Fitting an antibody Fv to a charged patch on a GspE N-terminal domain

The chemical problem here is a surface crowded with glutamates and lysines, with a few tyrosines and aliphatic side chains among them. A binder has to cover the greasy parts while giving any polar group it buries a partner to replace water. The target is a type II secretion system protein GspE N-terminal domain-containing protein from Spirochaetota. Every structure and binding outcome below is a computational prediction, with nothing measured.

Target sequence: MKKKPAASRIGETLVRIGAMTEAQVKEVLYIQREKYNFEKMFGEIALELQLVDQETIEKILSGAYASPPGSP

Starting Fv: VH: EVQLVESGGGLVQPGRSLRLSCAASGFTISDFEMHWVRQVPGKGLEWVSGITRLVGVTGYVKSVKGRFTISRDNAKNSLYLQMNSLRAEDTALYYCVKVEYLDGGKSYFDSWGQGTLVTVSS VL: DIQMTQSPSTLSASVGDRVTITCRASQSISSNLAWYQQKPGKAPKFLIYKASNLARGTPSRFSGSGDGTEFSLTISSLQPDDFATYYCLEYYSPLWTFGQGTKVEIK

This is the structural model for those sequences.
């Protein structure tokens, strides 16, 4: 089973837990591409825009919101 | 032709409120990142606030956060800065600035208005 | 959070001189630095973006260099039209920071 890139999973997770909307994730991805050429991480941009707090990002990176393997 | 015209400045007492407007023409304001930048007469430039394109995520310099609100009205193609609880140190010429990035940030373009003067004095 | 330190504060020069202005960032801003020129009573004029690219209409005597934390603006042969105040801007952060400015005045 191949894993998705970490940036893609962070955005999907943030929407799933209600921390960001799909529109906000799309805008951060746009900024990451068009302003930063992917040289700045999704989480860093989202934090600087105050869309998410540091504690939430740290929990995601530690796997606190990971989906269980084999879930339906 | 791209134009940005600021208005709404004036003389106001400390503690009062003022709303600045920036009328945009020649482009759709929601397609671009927009900013307010101020300059105390005889002093340097200071960034005040910004709003991202499409969704409109906002940011503020610490000295104005909680007192100032940046917003836009797409129907009027205008940017606003609502300034509450004004202080003497908010006295400045306020500029409206349009920004665009292209090609992964290899290109950057801006346009500035002429500015509108805010004087906060007893 | 990013601090921009611009030097010198004032620079006296003659027409024809080569002048260099520097700007230092407190942390890496990649190459996301712009330079502006401002004359009294006028809005700032955009000169250089992405540290080294001349904006449309910027005379070729202007050049920019730098990456990371140290940047410079050079005017190869100063002209009468170039006496002005110059500002750097980091736009790496969504929360922009300007340098304090450098006034270039006639000697």
């Amino acid at each position: 089973m191949k894993k998705k890139p970490a940036a893609s999973r962070i955005g999907e997770t943030l929407v799933r837990i209600g921390a960001m909307t799909e529109a906000q994730v799309k805008e951060v991805l746009y900024i990451q591409r068009e302003k930063y050429n992917f040289e700045k991480m999704f989480g860093e941009i989202a934090l600087e825009l105050q869309l998410v707090d540091q504690e939430t990002i740290e929990k995601i990176l530690s796997g606190a919101y990971a989906s269980p393997p084999g879930s339906p | 032709e791209v134009q940005l015209v600021e208005s709404g400045g004036g003389l106001v007492q400390p503690g009062r409120s003022l709303r600045l407007s920036c009328a945009a023409s020649g482009f759709t304001i929601s397609d671009f990142e927009m900013h307010w930048v101020r300059q105390v007469p005889g002093k340097g430039l200071e960034w005040v606030s910004g709003i991202t394109r499409l969704v409109g995520v906002t940011g503020y310099v610490k000295s104005v956060k909680g007192r100032f609100t940046i917003s836009r009205d797409n129907a009027k193609n205008s940017l606003y800065l609502q300034m509450n609880s004004l202080r003497a140190e908010d006295t400045a010429l306020y500029y409206c600035v349009k920004v665009e990035y292209l090609d992964g940030g290899k290109s950057y373009f801006d346009s500035w208005g002429q500015g509108t003067l805010v004087t906060v004095s007893s | 959070d990013i601090q921009m330190t611009q030097s010198p504060s004032t620079l006296s020069a003659s027409v024809g001189d080569r002048v260099t202005i520097t700007c230092r960032a407190s942390q890496s801003i990649s190459s996301n630095l712009a330079w502006y020129q401002q004359k009294p009573g006028k809005a700032p004029k955009f000169l250089i973006y992405k540290a080294s690219n001349l904006a449309r209409g910027t005379p070729s005597r202007f050049s920019g260099s730098g990456d990371g934390t140290e940047f410079s603006l050079t005017i190869s042969s100063l002209q009468p039209d170039d006496f002005a105040t110059y500002y750097c801007l980091e736009y790496y952060s969504p929360l922009w920071t300007f340098g304090q400015g450098t006034k270039v005045e006639i000697k």

Numbering runs sequentially along each chain. Each candidate is built on, and compared with, the best so far, which I call the working design.

The first candidate swaps E to R at heavy-chain position 33 and Y to Q at light-chain position 92. The glutamate grazes target K35, while the tyrosine rests against target Y36 and K40 and hydrogen-bonds to them through backbone. Under these swaps, predicted affinity falls sharply. No reliable pose emerges, so I can only suspect charge repulsion near K35, the missing ring, or both.

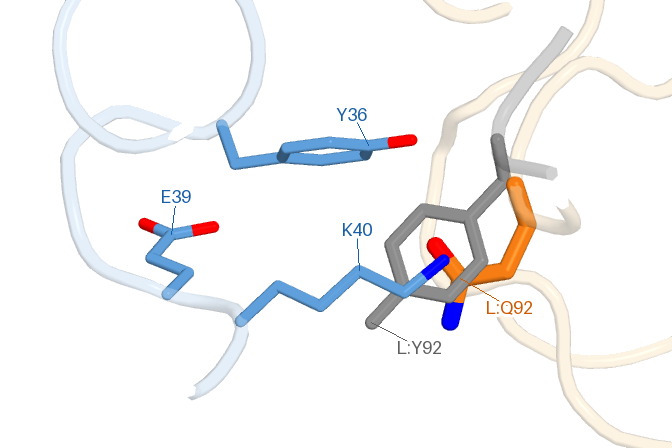
Light-chain Y to Q at 92, laid onto the earlier pose, with the old side chain gray, the new one orange and target Y36, E39 and K40 blue. Each close-up shows one of several predicted models, with close polar atoms joined by dashes; the description keeps to bonds found in a majority of the models.

Next come R to Y at heavy-chain position 53, which lies against target Y30, and G to N at heavy-chain position 105, which bonds backbone to backbone with target E34. What this pair does to predicted binding is reduce it. The pose is uncertain, and neither swap can be singled out.

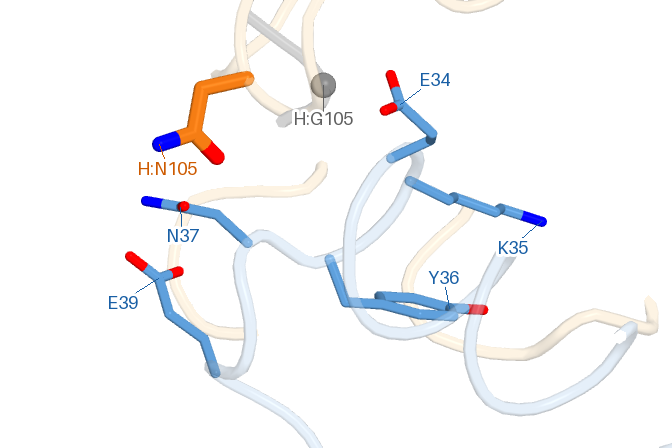
Heavy-chain G to N at 105, near target E34, K35 and Y36.

Now take Y to L at light-chain position 92 alone, replacing the ring beside target Y36 and K40. Predicted affinity comes out lower. There is no trustworthy pose to inspect, but hydrophobicity alone seems insufficient here, perhaps because a flat ring fits better.

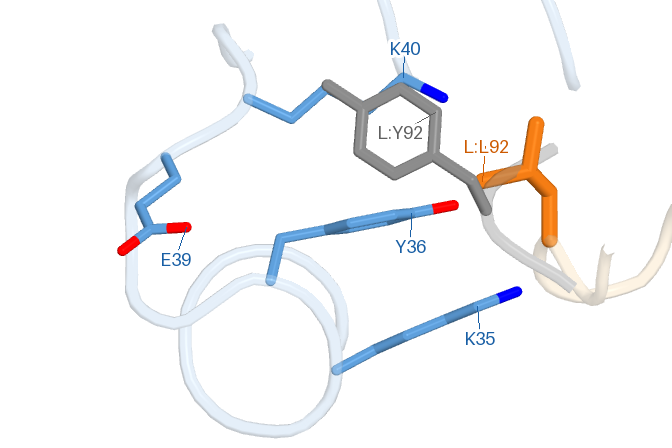
Light-chain Y to L at 92, laid onto the earlier pose, near target Y36 and K40.

The next candidate has L to I at heavy-chain position 54, which brushes target E27, and F to S at heavy-chain position 109, which has no lasting target contact. Against the working design, it wins on predicted affinity, and both swaps carry forward. I54 nestles against target E27 and Y30 with a backbone hydrogen bond to E27, and heavy-chain G104 gains a backbone bond to target R33. Isoleucine's branching may seat the loop better, though S109, still out of contact, could help indirectly.

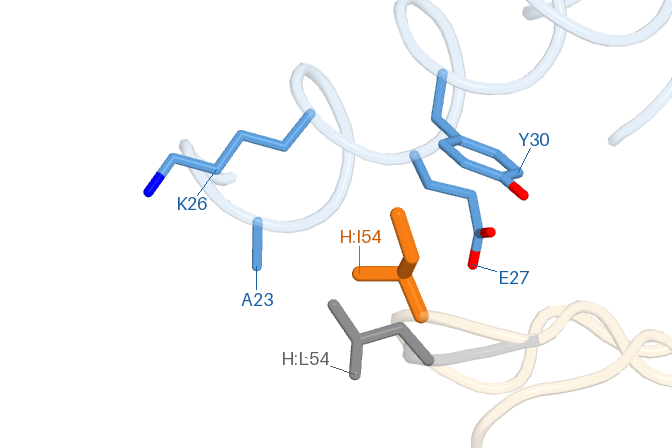
Heavy-chain L to I at 54, near target K26, E27 and Y30.

Then we have R to S at heavy-chain position 53 and Y to F at light-chain position 92. The arginine now hydrogen-bonds to target Y30 as well as leaning on it, and the tyrosine still meets target Y36 and K40. The computed verdict is destabilizing for binding. F92 keeps the tyrosine's contacts, whereas S53 scarcely reaches target E27 and Y30, so the shortened side chain is the likelier culprit.

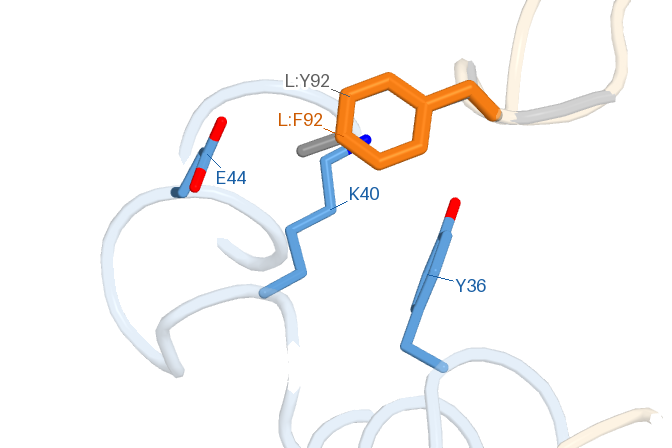
Light-chain Y to F at 92, near target Y36, K40 and E44.

Another candidate combines I to L at heavy-chain position 54, set against target E27 and Y30, with G to A at heavy-chain position 105, backbone-bonded to target E34. The model says this greatly weakens the interface. A105 retains its bond, while L54 loses steady contact. That fits a preference for isoleucine, although alanine's methyl may have its own cost.

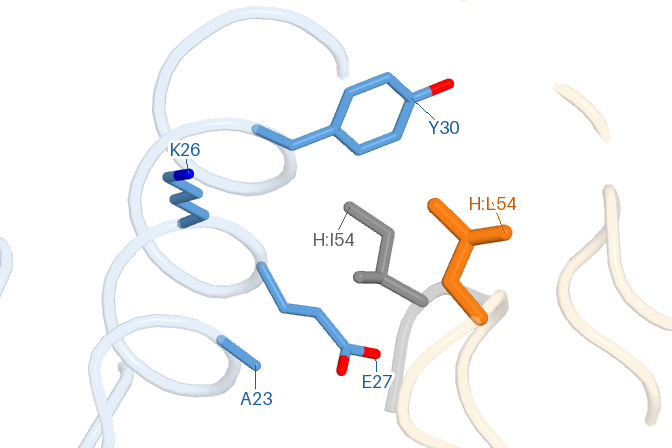
Heavy-chain I to L at 54, near target K26, E27 and Y30.

V to D at heavy-chain position 57 changes a residue that sits on target L49 and L51. Under this swap, predicted affinity drops steeply, and no dependable pose remains. A carboxylate against those leucines would probably lose its water and get nothing in return.

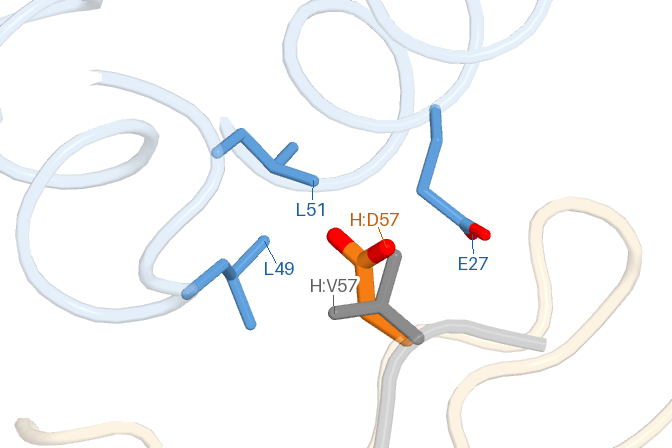
Heavy-chain V to D at 57, laid onto the earlier pose, near target E27, L49 and L51.

L to I at heavy-chain position 102 alters a side chain that only skims target E34. Its modelled effect is to reduce binding. I102 has no steady contact, and so small a change hardly explains the result.

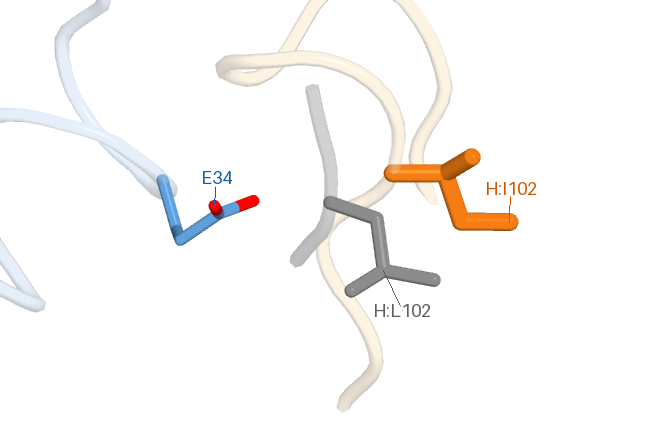
Heavy-chain L to I at 102, near target E34.

Next are T to R at heavy-chain position 52 and V to T at heavy-chain position 55. Both old residues touch and hydrogen-bond to target E27, the valine through backbone, and the valine also covers target A23 and Q24. Predicted affinity is far lower, with no convincing pose. Arginine looks attractive beside a glutamate but may be too big here, and the added hydroxyl at 55 could also hurt.

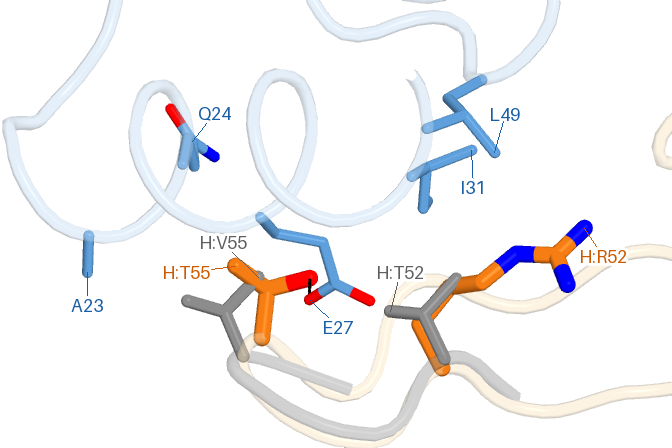
Heavy-chain V to T at 55 and T to R at 52, near target A23, Q24 and E27.

The following candidate swaps T to N at heavy-chain position 52, a partner of target E27, and G to S at heavy-chain position 104, backbone-bonded to target R33 and E34. It loses to the working design on predicted affinity. N52 merely brushes target L49, and S104 keeps a bond to E34 but not R33. Heavy-chain I54 and V55 also lose contacts, which new ones, including a salt bridge from heavy-chain R53 to E27, apparently cannot offset.

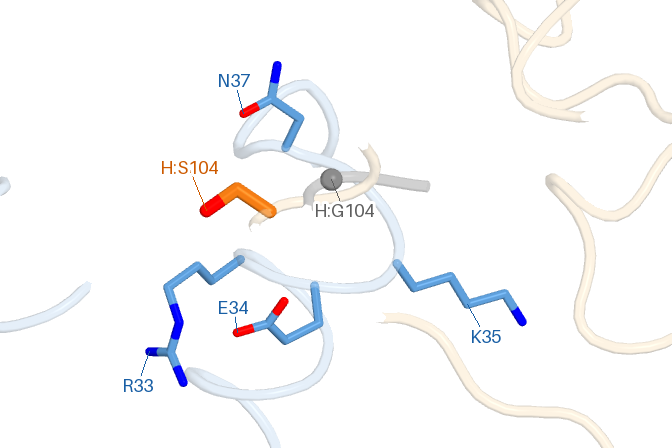
Heavy-chain G to S at 104, near target R33, E34 and N37.

Now consider V to I at heavy-chain position 57, on target L49 and L51, with P to N at light-chain position 94, on target E48 and L49. The prediction is that they destabilize binding. I57 keeps the leucines and reaches target E27, but N94 lets go of E48, and heavy-chain R53 loses its bond to target Y30. Polar asparagine may suit L49 poorly, or isoleucine may crowd its neighbors.

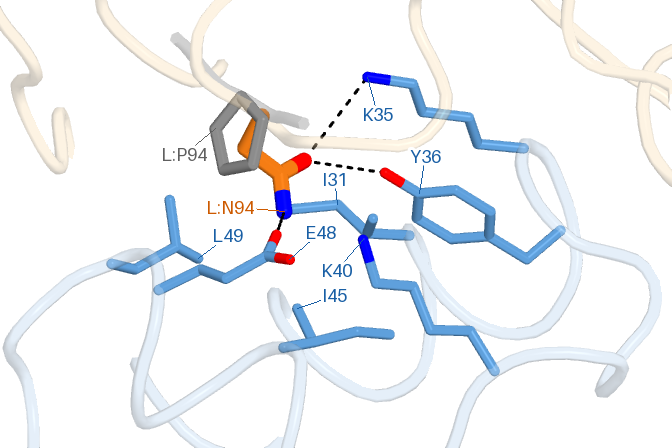
Light-chain P to N at 94, near target Y36, E48 and L49.

P to F at light-chain position 94 replaces the same proline against target E48 and L49, with no other swap. The model says it strengthens the interface, so F94 joins the working design. The ring lies on L49 and a backbone hydrogen bond forms to E48, plausibly because phenylalanine has the amide hydrogen that proline lacks. Light-chain Y92 and S93 gain bonds to target E44 and E48 respectively, although heavy-chain R53 loses its bond to target Y30.

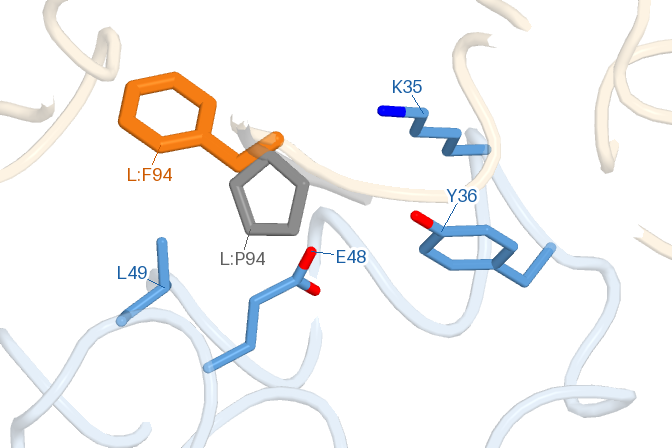
Light-chain P to F at 94, near target Y36, E48 and L49.

Next come I to V at heavy-chain position 29, which has no steady target contact, and L to R at heavy-chain position 102, at the edge of target E34. Under these swaps, predicted affinity holds steady, and neither is kept. V29 stays out of contact and R102 only grazes E34, with no salt bridge evident.

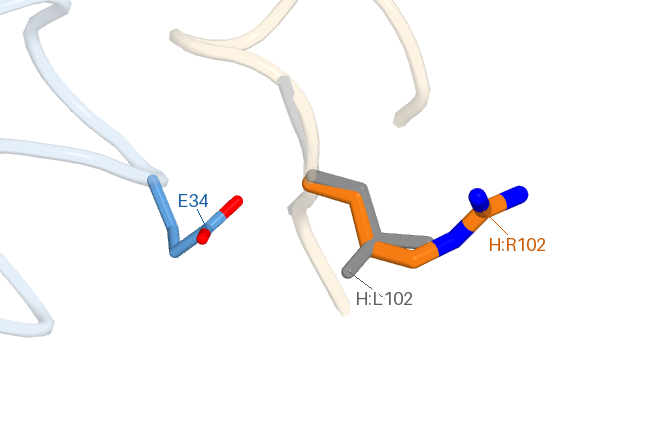
Heavy-chain L to R at 102, near target E34.

Then there is V to G at heavy-chain position 55, which covers target A23, Q24 and E27, with N to Y at light-chain position 32, lightly touching target K35 and Y36. This does essentially nothing to predicted binding, so the working design stands. G55 keeps only a backbone bond to Q24, and heavy-chain T52 and I54 lose their E27 bonds while R53 gains a salt bridge there. Y32 settles against K35 and Y36, bonding to the K35 backbone and target E39. Gains and losses may simply cancel.

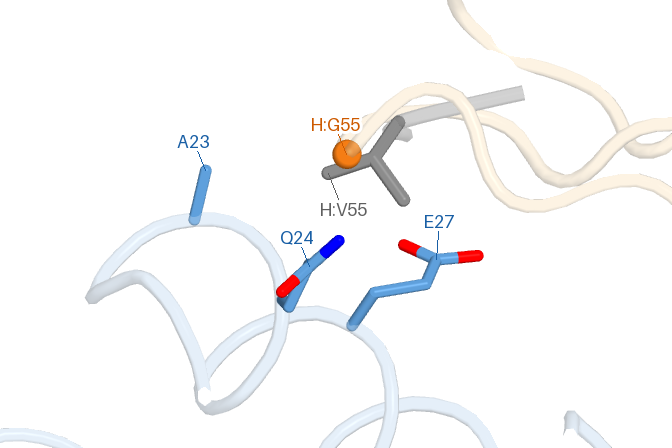
Heavy-chain V to G at 55, near target A23, Q24 and E27.

Another candidate pairs L to R at heavy-chain position 102 with L to H at light-chain position 95, where the leucines graze target E34 and E48 respectively. Predicted affinity is higher, and both swaps carry forward. The new side chains remain peripheral. Elsewhere, heavy-chain R53 gains a backbone bond to target E27 and heavy-chain Y101 meets target Y30, while light-chain S93 loses its E48 bond. The earlier tie involving R102 hints that H95 matters, but neither swap is isolated and the effect looks indirect.

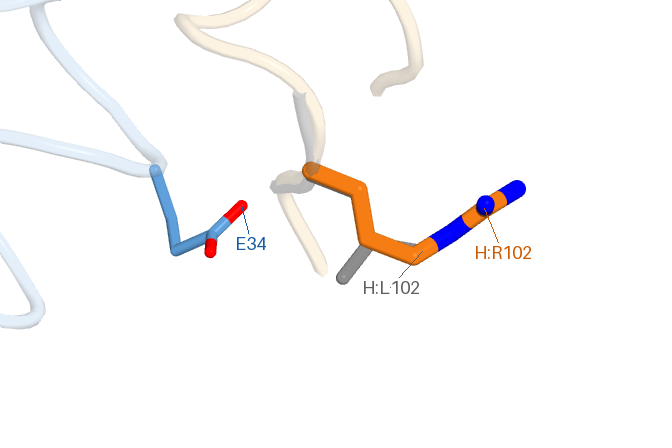
Heavy-chain L to R at 102, near target E34.

Now take G to L at heavy-chain position 104, backbone-bonded to target R33 and E34, and F to V at light-chain position 94, engaged with target E48 and L49. Against the working design, this loses heavily on predicted affinity. V94 still engages both partners, but L104 trades its backbone bonds for packing against target R33 and N37, and the recent heavy-chain R53 and Y101 gains disappear. I suspect the leucine obstructs the loop's close approach, though losing the ring may contribute.

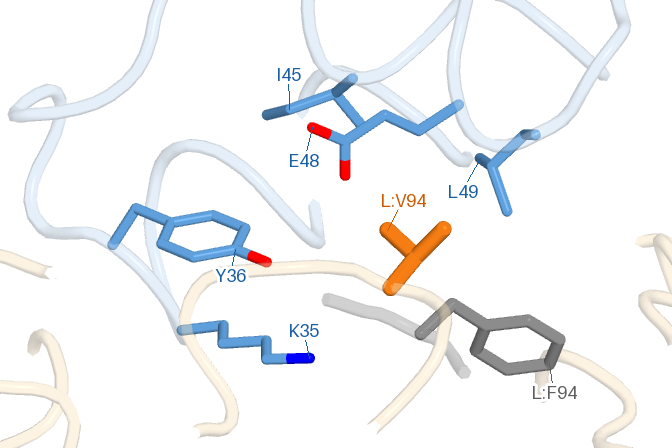
Light-chain F to V at 94, near target Y36, E48 and L49.

R to M at heavy-chain position 53 comes with G to W at heavy-chain position 104. The arginine rests on target Y30 with a backbone bond to target E27, and the glycine pairs with the backbone of target R33 and E34. The modelled verdict is destabilizing. M53 preserves the arginine's contacts, while W104 spreads over target R33, N37 and F38 and bonds to E34 but no longer R33. The extra surface seemingly cannot make up for the lost backbone pairing or the lost charge.

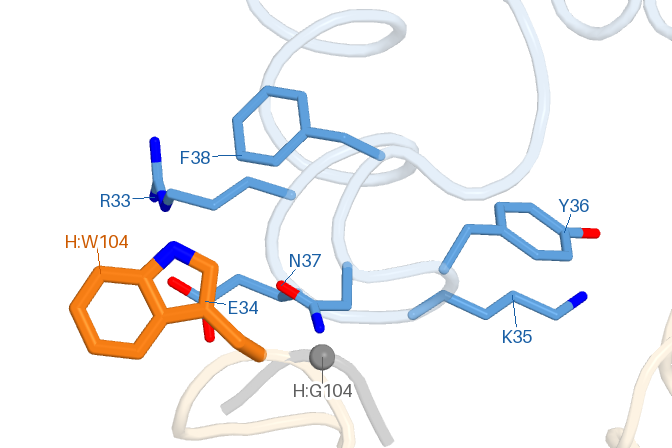
Heavy-chain G to W at 104, near target R33, E34, N37 and F38.

The next candidate swaps G to S at heavy-chain position 56, which skims target E27, and F to Q at light-chain position 94, bonded to target E48 and resting on L49. The model says the interface weakens drastically. The pose shifts, neither new residue holds a contact, and heavy-chain T52 and R53 lose their E27 bonds. Serine may strain a turn that needs glycine, or glutamine may be too polar for L49.

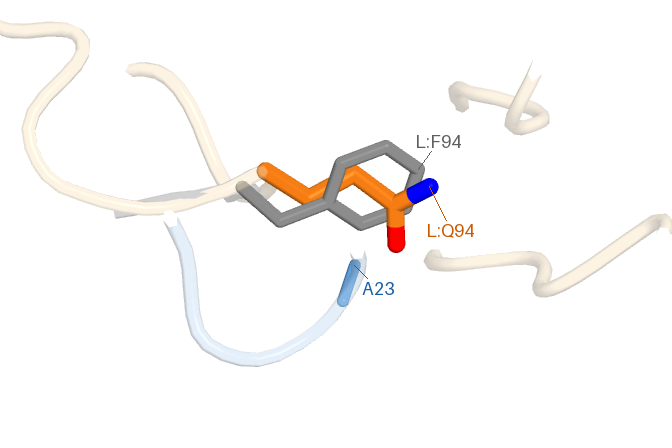
Light-chain F to Q at 94, with the old binder laid onto the new pose and target A23 drawn.

The best design overall carries heavy-chain I54, R102 and S109 with light-chain F94 and H95. It is predicted to bind far better than the start, with a confidently modelled interface.

Final Fv: VH: EVQLVESGGGLVQPGRSLRLSCAASGFTISDFEMHWVRQVPGKGLEWVSGITRIVGVTGYVKSVKGRFTISRDNAKNSLYLQMNSLRAEDTALYYCVKVEYRDGGKSYSDSWGQGTLVTVSS VL: DIQMTQSPSTLSASVGDRVTITCRASQSISSNLAWYQQKPGKAPKFLIYKASNLARGTPSRFSGSGDGTEFSLTISSLQPDDFATYYCLEYYSFHWTFGQGTKVEIK

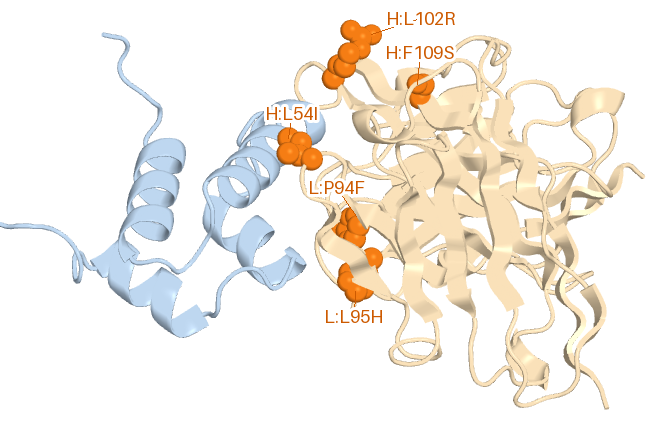
The final complex, with the target pale blue, the binder pale orange and side chains that differ from the start as orange spheres.

So what do the predictions favor? Around target E27 and Y30, they favor a compact hydrogen-bonding threonine at heavy-chain 52, a long side chain such as arginine at 53, and beta-branched hydrophobics at 54 and 55. Target L49 and L51 suit nonpolar cover from heavy-chain V57 and light-chain F94, with the latter also bonding through backbone to target E48. Target Y36 and K40 suit an aromatic at light-chain 92.

Along target R33 to K35, the modelled interface relies on backbone bonds from heavy-chain D103, G104 and G105 and light-chain Y91, plus packing by heavy-chain Y101. The glycines look worth keeping, although they were only ever changed alongside other swaps.

The predictions argue against charged or polar side chains facing the target's leucines, extra bulk at heavy-chain 52 or 104, and removing the ring at light-chain 92. Despite all its charges, this site appears to reward close fit and backbone hydrogen bonding more than added salt bridges.